The binder covered a largely helical surface on a phage tail assembly protein from Sphingomonas, where a row of positively charged arginines ran alongside a patch of aromatic and small nonpolar side chains. The binder itself was a minibinder of 93 residues.

Target sequence: MSVKADQVENLDEELVIVFKKPIDGPGGPYSQITIREPTADEIELWDKLSGVEADKKAISVVAGIPPAVAGKIPARDFYRAARRIGAFLS

Starting binder sequence: NLRRRLRRRIRRIIRKLERLADAIENGEEGEEEYAREYDDAEFEFVEEMGEELEEEDDEIDRILDILAIILMLIRYGGRKNIKRIRRLLRRLN

Modelled complex:
């Protein structure tokens, strides 16, 4: 068995990203987000978008936060979230 | 120790990103495709190591912030962002 089995187990875990400072927005403040595997219906919501626009939409949908809040996520946390969602899709 | 190993890995990432920036700037199609498919698992591992430090390290945090911005610029269009990528890389030397 290979290292791939360990990677699959890591992808079965939700990624919780805790922000250094809470992000203000509708329904907030938001102190953290949770990134889980998207459904096919959810992927359809951003599959025609590209670049940062696609990642913002994906994070908004998957984490259940307003797009305005997703746009305020600091670069390190945003990149982690985008990577995790991307790992499910590749 | 952990801090020394972390700094060593960070320098390795920086050197890889400098070579990637060279490839992007030179415009080779194969090199550009490599840039789009850059595996950043090393960066994720480095972030985890940074979280394991017993005390916060402002220098390491700043470096990781800059590295994340560089990686995002590459992800969203390395060729169009090459000047910003180079500027940020210079801040790490």
């Amino acid at each position: 068995m290979s290292v791939k089995a360990d990677q699959v187990e890591n992808l079965d875990e939700e990624l919780v990203i805790v922000f250094k400072k809470p992000i203000d927005g509708p329904g907030g403040p938001y102190s953290q987000i949770t990134i889980r595997e998207p459904t096919a219906d959810e992927i359809e919501l951003w599959d025609k978008l590209s670049g940062v626009e696609a990642d913002k939409k994906a994070i908004s949908v998957v984490a259940g936060i307003p797009p305005a809040v997703a746009g305020k996520i600091p670069a390190r946390d945003f990149y982690r979230a985008a990577r995790r969602i991307g790992a499910f899709l590749s | 120790n952990l801090r020394r190993r972390l700094r060593r890995r960070i320098r390795r990432i920086i050197r890889k990103l400098e070579r990637l920036a060279d490839a992007i700037e030179n415009g080779e199609e194969g090199e550009e495709e490599y840039a789009r498919e850059y595996d950043d698992a090393e960066f994720e591992f480095v972030e985890e190591m940074g979280e394991e430090l017993e005390e916060e390290d402002d220098e390491i945090d700043r470096i990781l912030d800059i590295l994340a911005i560089i990686l995002m610029l590459i992800r969203y269009g390395g060729r169009k962002n090459i000047k910003r990528i180079r500027r940020l890389l210079r801040r790490l030397n």

In the starting model, the binder's third and fourth helices formed the interface. Its acidic residues D40, E44, E47, E51, D61 and D65 faced the target's R76, R80 and R83. Binder residues F43, A68, L71 and M72 covered the target's A75, F78 and Y79, while the binder's R75 and Y76 reached the target's D55. Every structure and binding effect described here was computed rather than measured, and may be mistaken. Each design added one mutation to the current lead, initially the starting binder, and was compared with that lead.

## Position 40: aspartate to glycine

D40G, when placed in the starting binder, favorably shifted predicted binding to the target. In the third helix, D40 had donated or accepted hydrogen bonds with the target's Y79 and R83 and had formed a salt bridge with R83. Glycine, which has no side chain, only grazed these residues, and the binder's neighboring D39 took up a salt bridge with R83.

Glycine usually destabilizes a helix, and the lost contacts did not explain the gain. Possibly the aspartate had crowded this spot, while D39 could satisfy the arginine in its place. D40G was carried forward in the new lead.

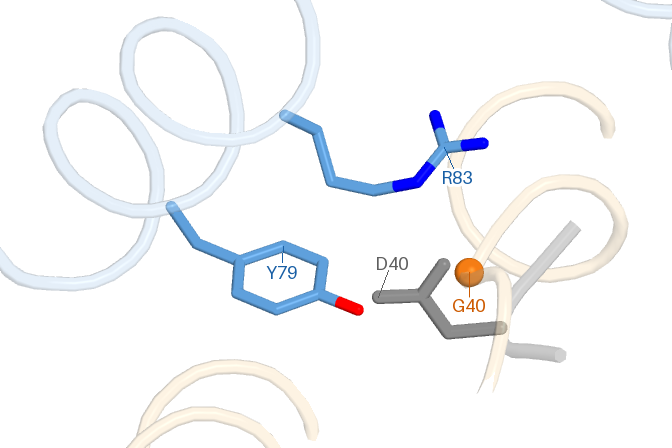
D40G beside the target's Y79 and R83, with the old side chain in gray, the new residue in orange and target residues in blue. Dashes in these pictures mark polar contacts in a single prediction; the discussion ignores those that don't recur across predictions.

## Position 44: glutamate to aspartate

The predicted verdict on E44D was essentially unchanged binding. The binder's E44, also in the third helix, had rested against the target's R83 and formed a salt bridge with it, while lying near the like charge of the target's E9. The shorter aspartate kept the salt bridge and avoided E9, but gave up the close packing, and the binder's D39 lost its own bridge to R83. These effects may have roughly canceled, suggesting that either acid could serve here. The lead retained E44.

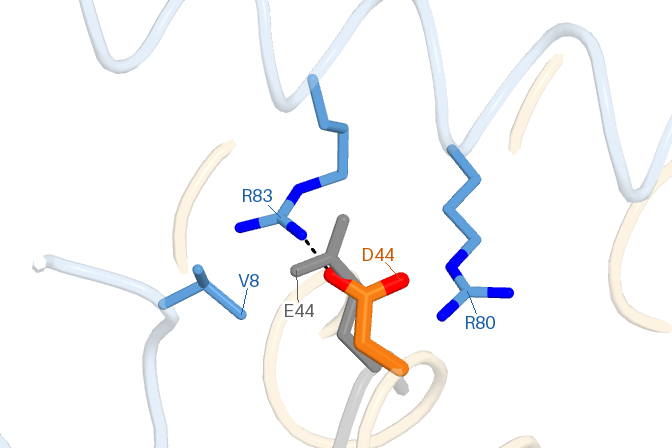
E44D with the target's V8, R80 and R83.

## Position 51: glutamate to tyrosine

E51Y had no appreciable effect on predicted binding. The binder's E51 lay toward the end of the third helix and, in the current lead, only brushed the target's R80. Tyrosine found no lasting partner on the target. Elsewhere, the binder's E44 was no longer close to the target's E9. Exchanging a marginal contact for none apparently cost little, and the mutation was not kept.

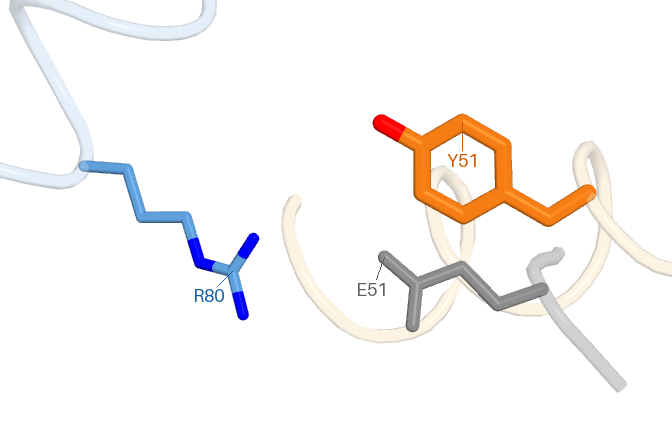
E51Y near the target's R80.

## Position 71: leucine to methionine

Carrying L71M, the binder was predicted to bind better than the current lead. Both side chains lay against the target's Y79 from the fourth helix. Methionine is unbranched and flexible, and its sulfur interacts well with aromatic rings, so it may have fitted the tyrosine more comfortably.

The surrounding contacts also changed. The binder's E47 settled against the target's R76, and E51 formed a salt bridge with the target's R80. Meanwhile, the binder's D39 and E44 lost their bridges to R83, leaving E44 paired with R80, and A68 lost contact with the target's A75. The gain could therefore have come from the local fit or from this wider adjustment. L71M joined D40G in the lead.

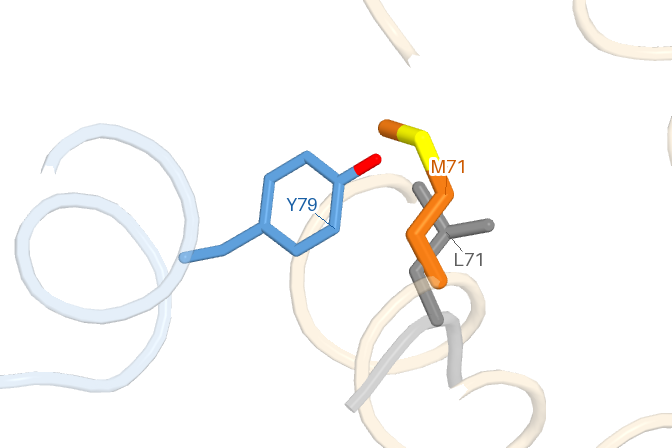
L71M with the target's Y79.

## Position 44: glutamate to tryptophan

Once E44W was made, the binder was expected to grip the target far more loosely than the current lead did. Tryptophan replaced the salt bridge to the target's R80 with packing against the target's E9, L15 and R80. The binder's E47 also lost its packing with R80, although D39 gained a backbone hydrogen bond with the target's R83. The large ring touched more of the target, but this apparently could not compensate for removing a negative charge beside the arginines. The mutation was discarded.

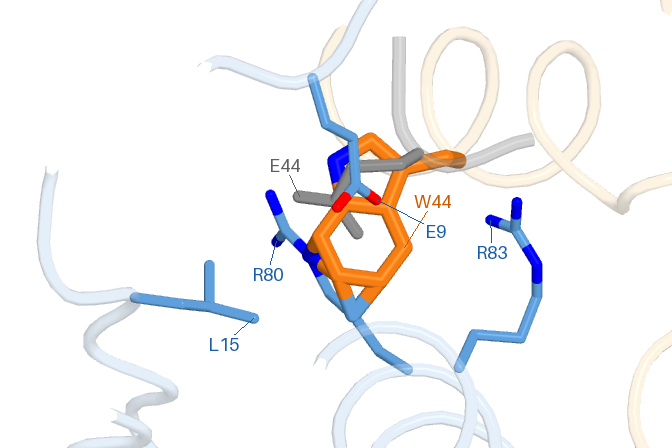
E44W among the target's E9, L15, R80 and R83.

## Position 47: glutamate to tyrosine

E47Y, when placed in the current lead, unfavorably shifted predicted binding. From the third helix, the binder's E47 had lain against the target's R76 and R80 and formed a salt bridge with R76. Tyrosine still touched both arginines but could not supply the opposite charge.

The binder's E51 also lost its bridge to R80, and L64 its contact with R76. New contacts from the binder's D39, E44 and A68 did not make up the difference. Arginine can stack against aromatic rings, but this position seemed better served by an acid, and E47 stayed.

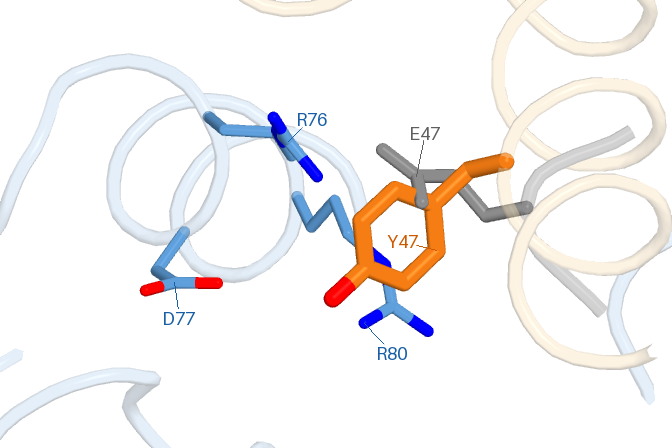
E47Y with the target's R76, D77 and R80.

## Position 44: glutamate to lysine

The predicted verdict on E44K was sharply reduced binding. The binder's glutamate had been paired with the target's R80, whereas the lysine variant could not be placed reliably on the target, so its contacts were unknown. Reversing the charge would be expected to turn attraction into repulsion near R80 and R83. Together with the tolerated aspartate and the unfavorable tryptophan, this pointed to a need for negative charge at position 44. The lead was unchanged.

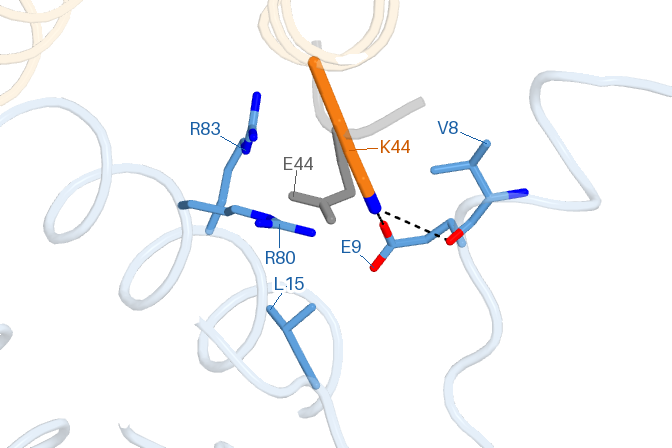
E44K with the target's V8, E9, L15, R80 and R83.

## Position 41: alanine to valine

A41V weakened predicted binding. In the third helix, the binder's A41 had touched the target's Q7. Valine made no consistent contact, and the binder shifted on the target. Its E42 now engaged the target's Y79 and R83, while F43 lost Y79 and E47 lost both its packing and its salt bridge with the target's R76.

Valine is bulkier than alanine and less suited to a helix, and either property might have prompted the move. The new arrangement appeared to be a poor exchange for the old one, and A41 was retained.

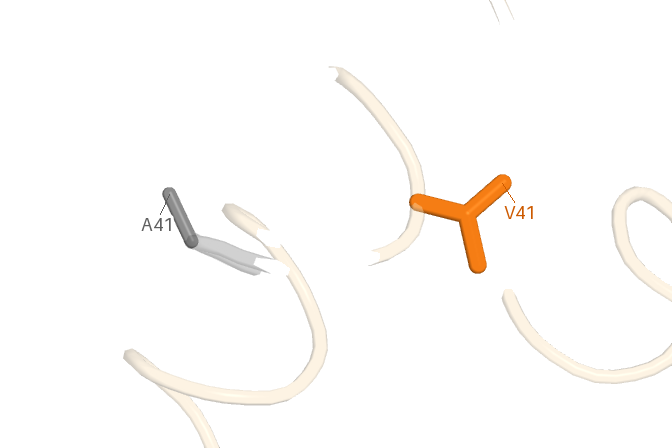
A41V, with the earlier binder superimposed on the variant's pose and no target residue near enough to be drawn.

## Position 64: leucine to valine

Carrying L64V, the binder was predicted to bind far worse than the current lead. In the fourth helix, L64 had lain against the target's R76, an arginine also engaged by the binder's acids. The valine variant yielded no dependable model of the complex. Its shorter side chain may have failed to reach the arginine, or branching next to the backbone may have disturbed the helix. These explanations could not be separated, and the lead kept L64.

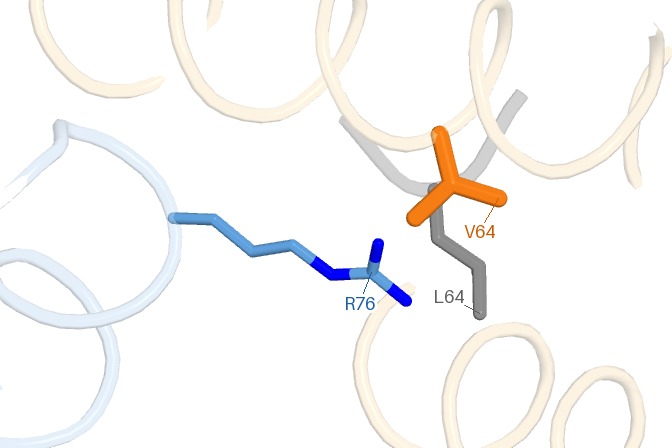
L64V beside the target's R76.

## Position 72: methionine to leucine

Once M72L was made, the binder was expected to grip the target more tightly than the current lead did. Leucine occupied the same nonpolar patch as methionine, reaching from the fourth helix to the target's A75, F78 and Y79. Being similar in size but less flexible, it may have filled this space with less loss of freedom.

Elsewhere, the binder's E44 regained packing and a salt bridge with the target's R83, and A68 again touched the target's A75. The binder's E47 lost its bridge to the target's R76, and the binder's Y76 lost contact with F78. Since the reverse substitution had helped at position 71, the preference seemed to reflect local shape. M72L was carried forward alongside D40G and L71M.

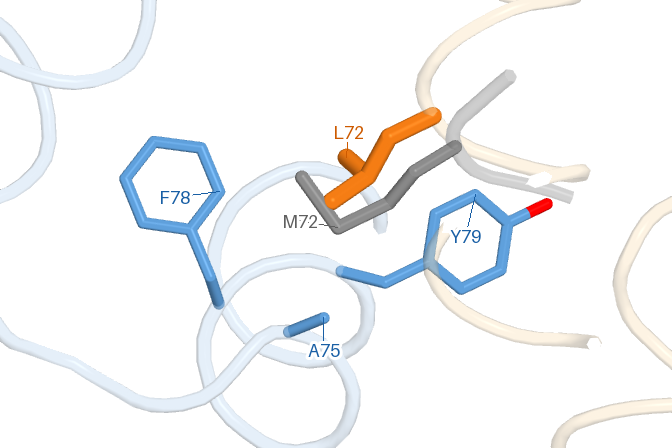
M72L with the target's A75, F78 and Y79.

## Position 68: alanine to tryptophan

A68W, when placed in the current lead, shifted predicted binding strongly for the worse. The binder's A68 sat one helical turn from L72, with its methyl group against the target's A75 and R76. With tryptophan, the binder's position on the target became uncertain. An alanine in direct contact implies a close approach between the helices, which probably left no room for a large ring. The mutation was not kept.

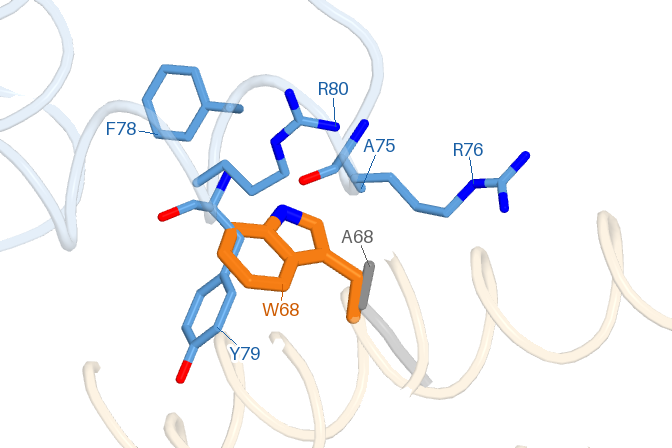
A68W superimposed on the earlier design's pose, with the target's A75, R76, F78, Y79 and R80.

## Position 68: alanine to glutamate

The predicted verdict on A68E was greatly reduced binding. Alanine's contacts with the target's A75 and R76 again gave way to a complex that could not be modeled with confidence. Although an acid might seem a natural partner for R76, here it would probably have been wedged into a tight space and partly cut off from water. The results for tryptophan and glutamate were both consistent with a size limit, and A68 remained.

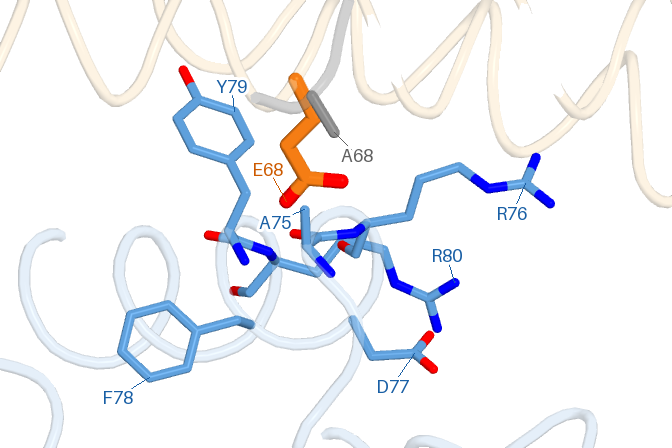
A68E superimposed on the earlier design's pose, with the target's A75, R76, D77, F78, Y79 and R80.

## Position 72: leucine to tryptophan

L72W severely weakened predicted binding. The binder's leucine had nestled among the target's A75, F78 and Y79, whereas the tryptophan variant had no reliable binding arrangement. Methionine and leucine had both been accommodated, so the patch appeared to accept a medium-sized nonpolar side chain but not a broad, rigid ring. The lead kept L72.

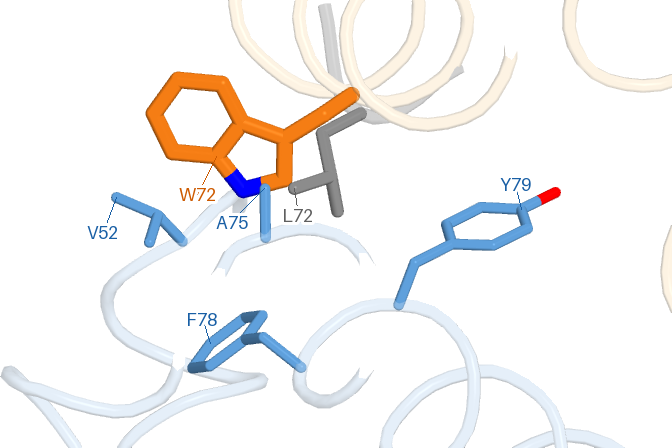
L72W with the target's V52, A75, F78 and Y79.

## Position 76: tyrosine to leucine

Carrying Y76L, the binder was predicted to bind far worse than the current lead. Near the end of the fourth helix, the binder's Y76 had covered the target's G51, V52 and D55 and formed a hydrogen bond with D55. No trustworthy placement emerged for the variant. Leucine lacks both the flat ring and the hydroxyl group, so the loss could have reflected packing, hydrogen bonding or both. Y76 was retained.

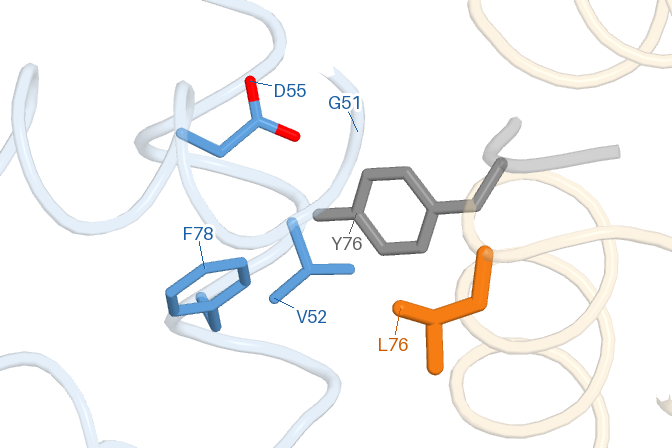
Y76L with the target's G51, V52, D55 and F78.

## Position 79: arginine to lysine

Once R79K was made, the binder was expected to grip the target about as tightly as the current lead did. The binder's R79 lay in a loop beyond the fourth helix, and neither it nor the lysine made persistent contact with the target. A substitution that preserved charge outside the interface presumably had little to alter. It was not adopted.

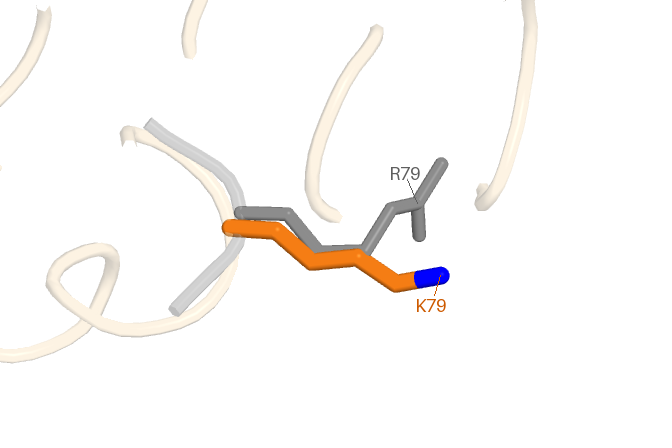
R79K, with no target residue near enough to be drawn.

## Position 75: arginine to histidine

R75H, when placed in the current lead, unfavorably shifted predicted binding. From the fourth helix, the binder's R75 had formed a salt bridge with the target's D55 and rested against the target's A82. Histidine, shorter and mostly uncharged at neutral pH, made only glancing contact with D55. A new backbone hydrogen bond between the binder's R36 and the target's R83 did not compensate. The position appeared to benefit from arginine's reach and charge, and R75 stayed.

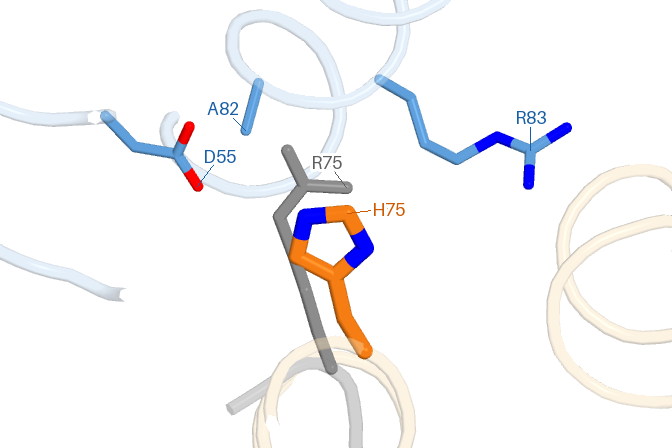
R75H with the target's D55, A82 and R83.

## The final design and the target's preferences

The best design overall combined D40G, L71M and M72L. It was predicted to bind far better than the starting binder, and its interface was modeled with confidence.

Final binder sequence: NLRRRLRRRIRRIIRKLERLADAIENGEEGEEEYAREYDGAEFEFVEEMGEELEEEDDEIDRILDILAIIMLLIRYGGRKNIKRIRRLLRRLN

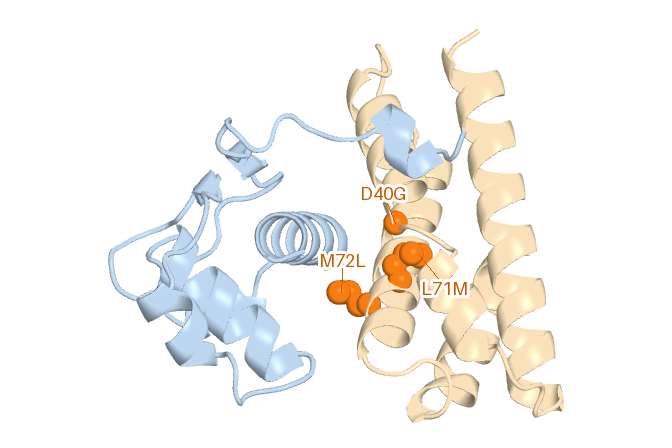
The whole final complex, with the target in pale blue, the binder in pale orange and the side chains that differ from the start as orange spheres.

The predictions favored a closely fitted nonpolar center, with binder residues F43 and M71 against the target's Y79, L72 on its A75, F78 and Y79, and L64 along its R76. Binder position 68 appeared to need a small side chain, and alanine at 41 and glycine at 40 were each preferred to the larger residue compared with them.

Around this center, the predictions favored acids facing the target's arginines, particularly at binder positions 44 and 47. The binder's D61 and D65 also bridged to the target's R76, and D61 to its K20, although neither was mutated. At the target's D55, the preferred partners were a long, positively charged arginine at binder position 75 and a hydrogen-bonding tyrosine at 76. Binder positions 51 and 79 tolerated the substitutions tried. The changes to avoid, according to the predictions, were removing or reversing the charge at 44, neutralizing 47, adding bulk at 41, 68 or 72, and shortening the side chains at 64, 75 or 76.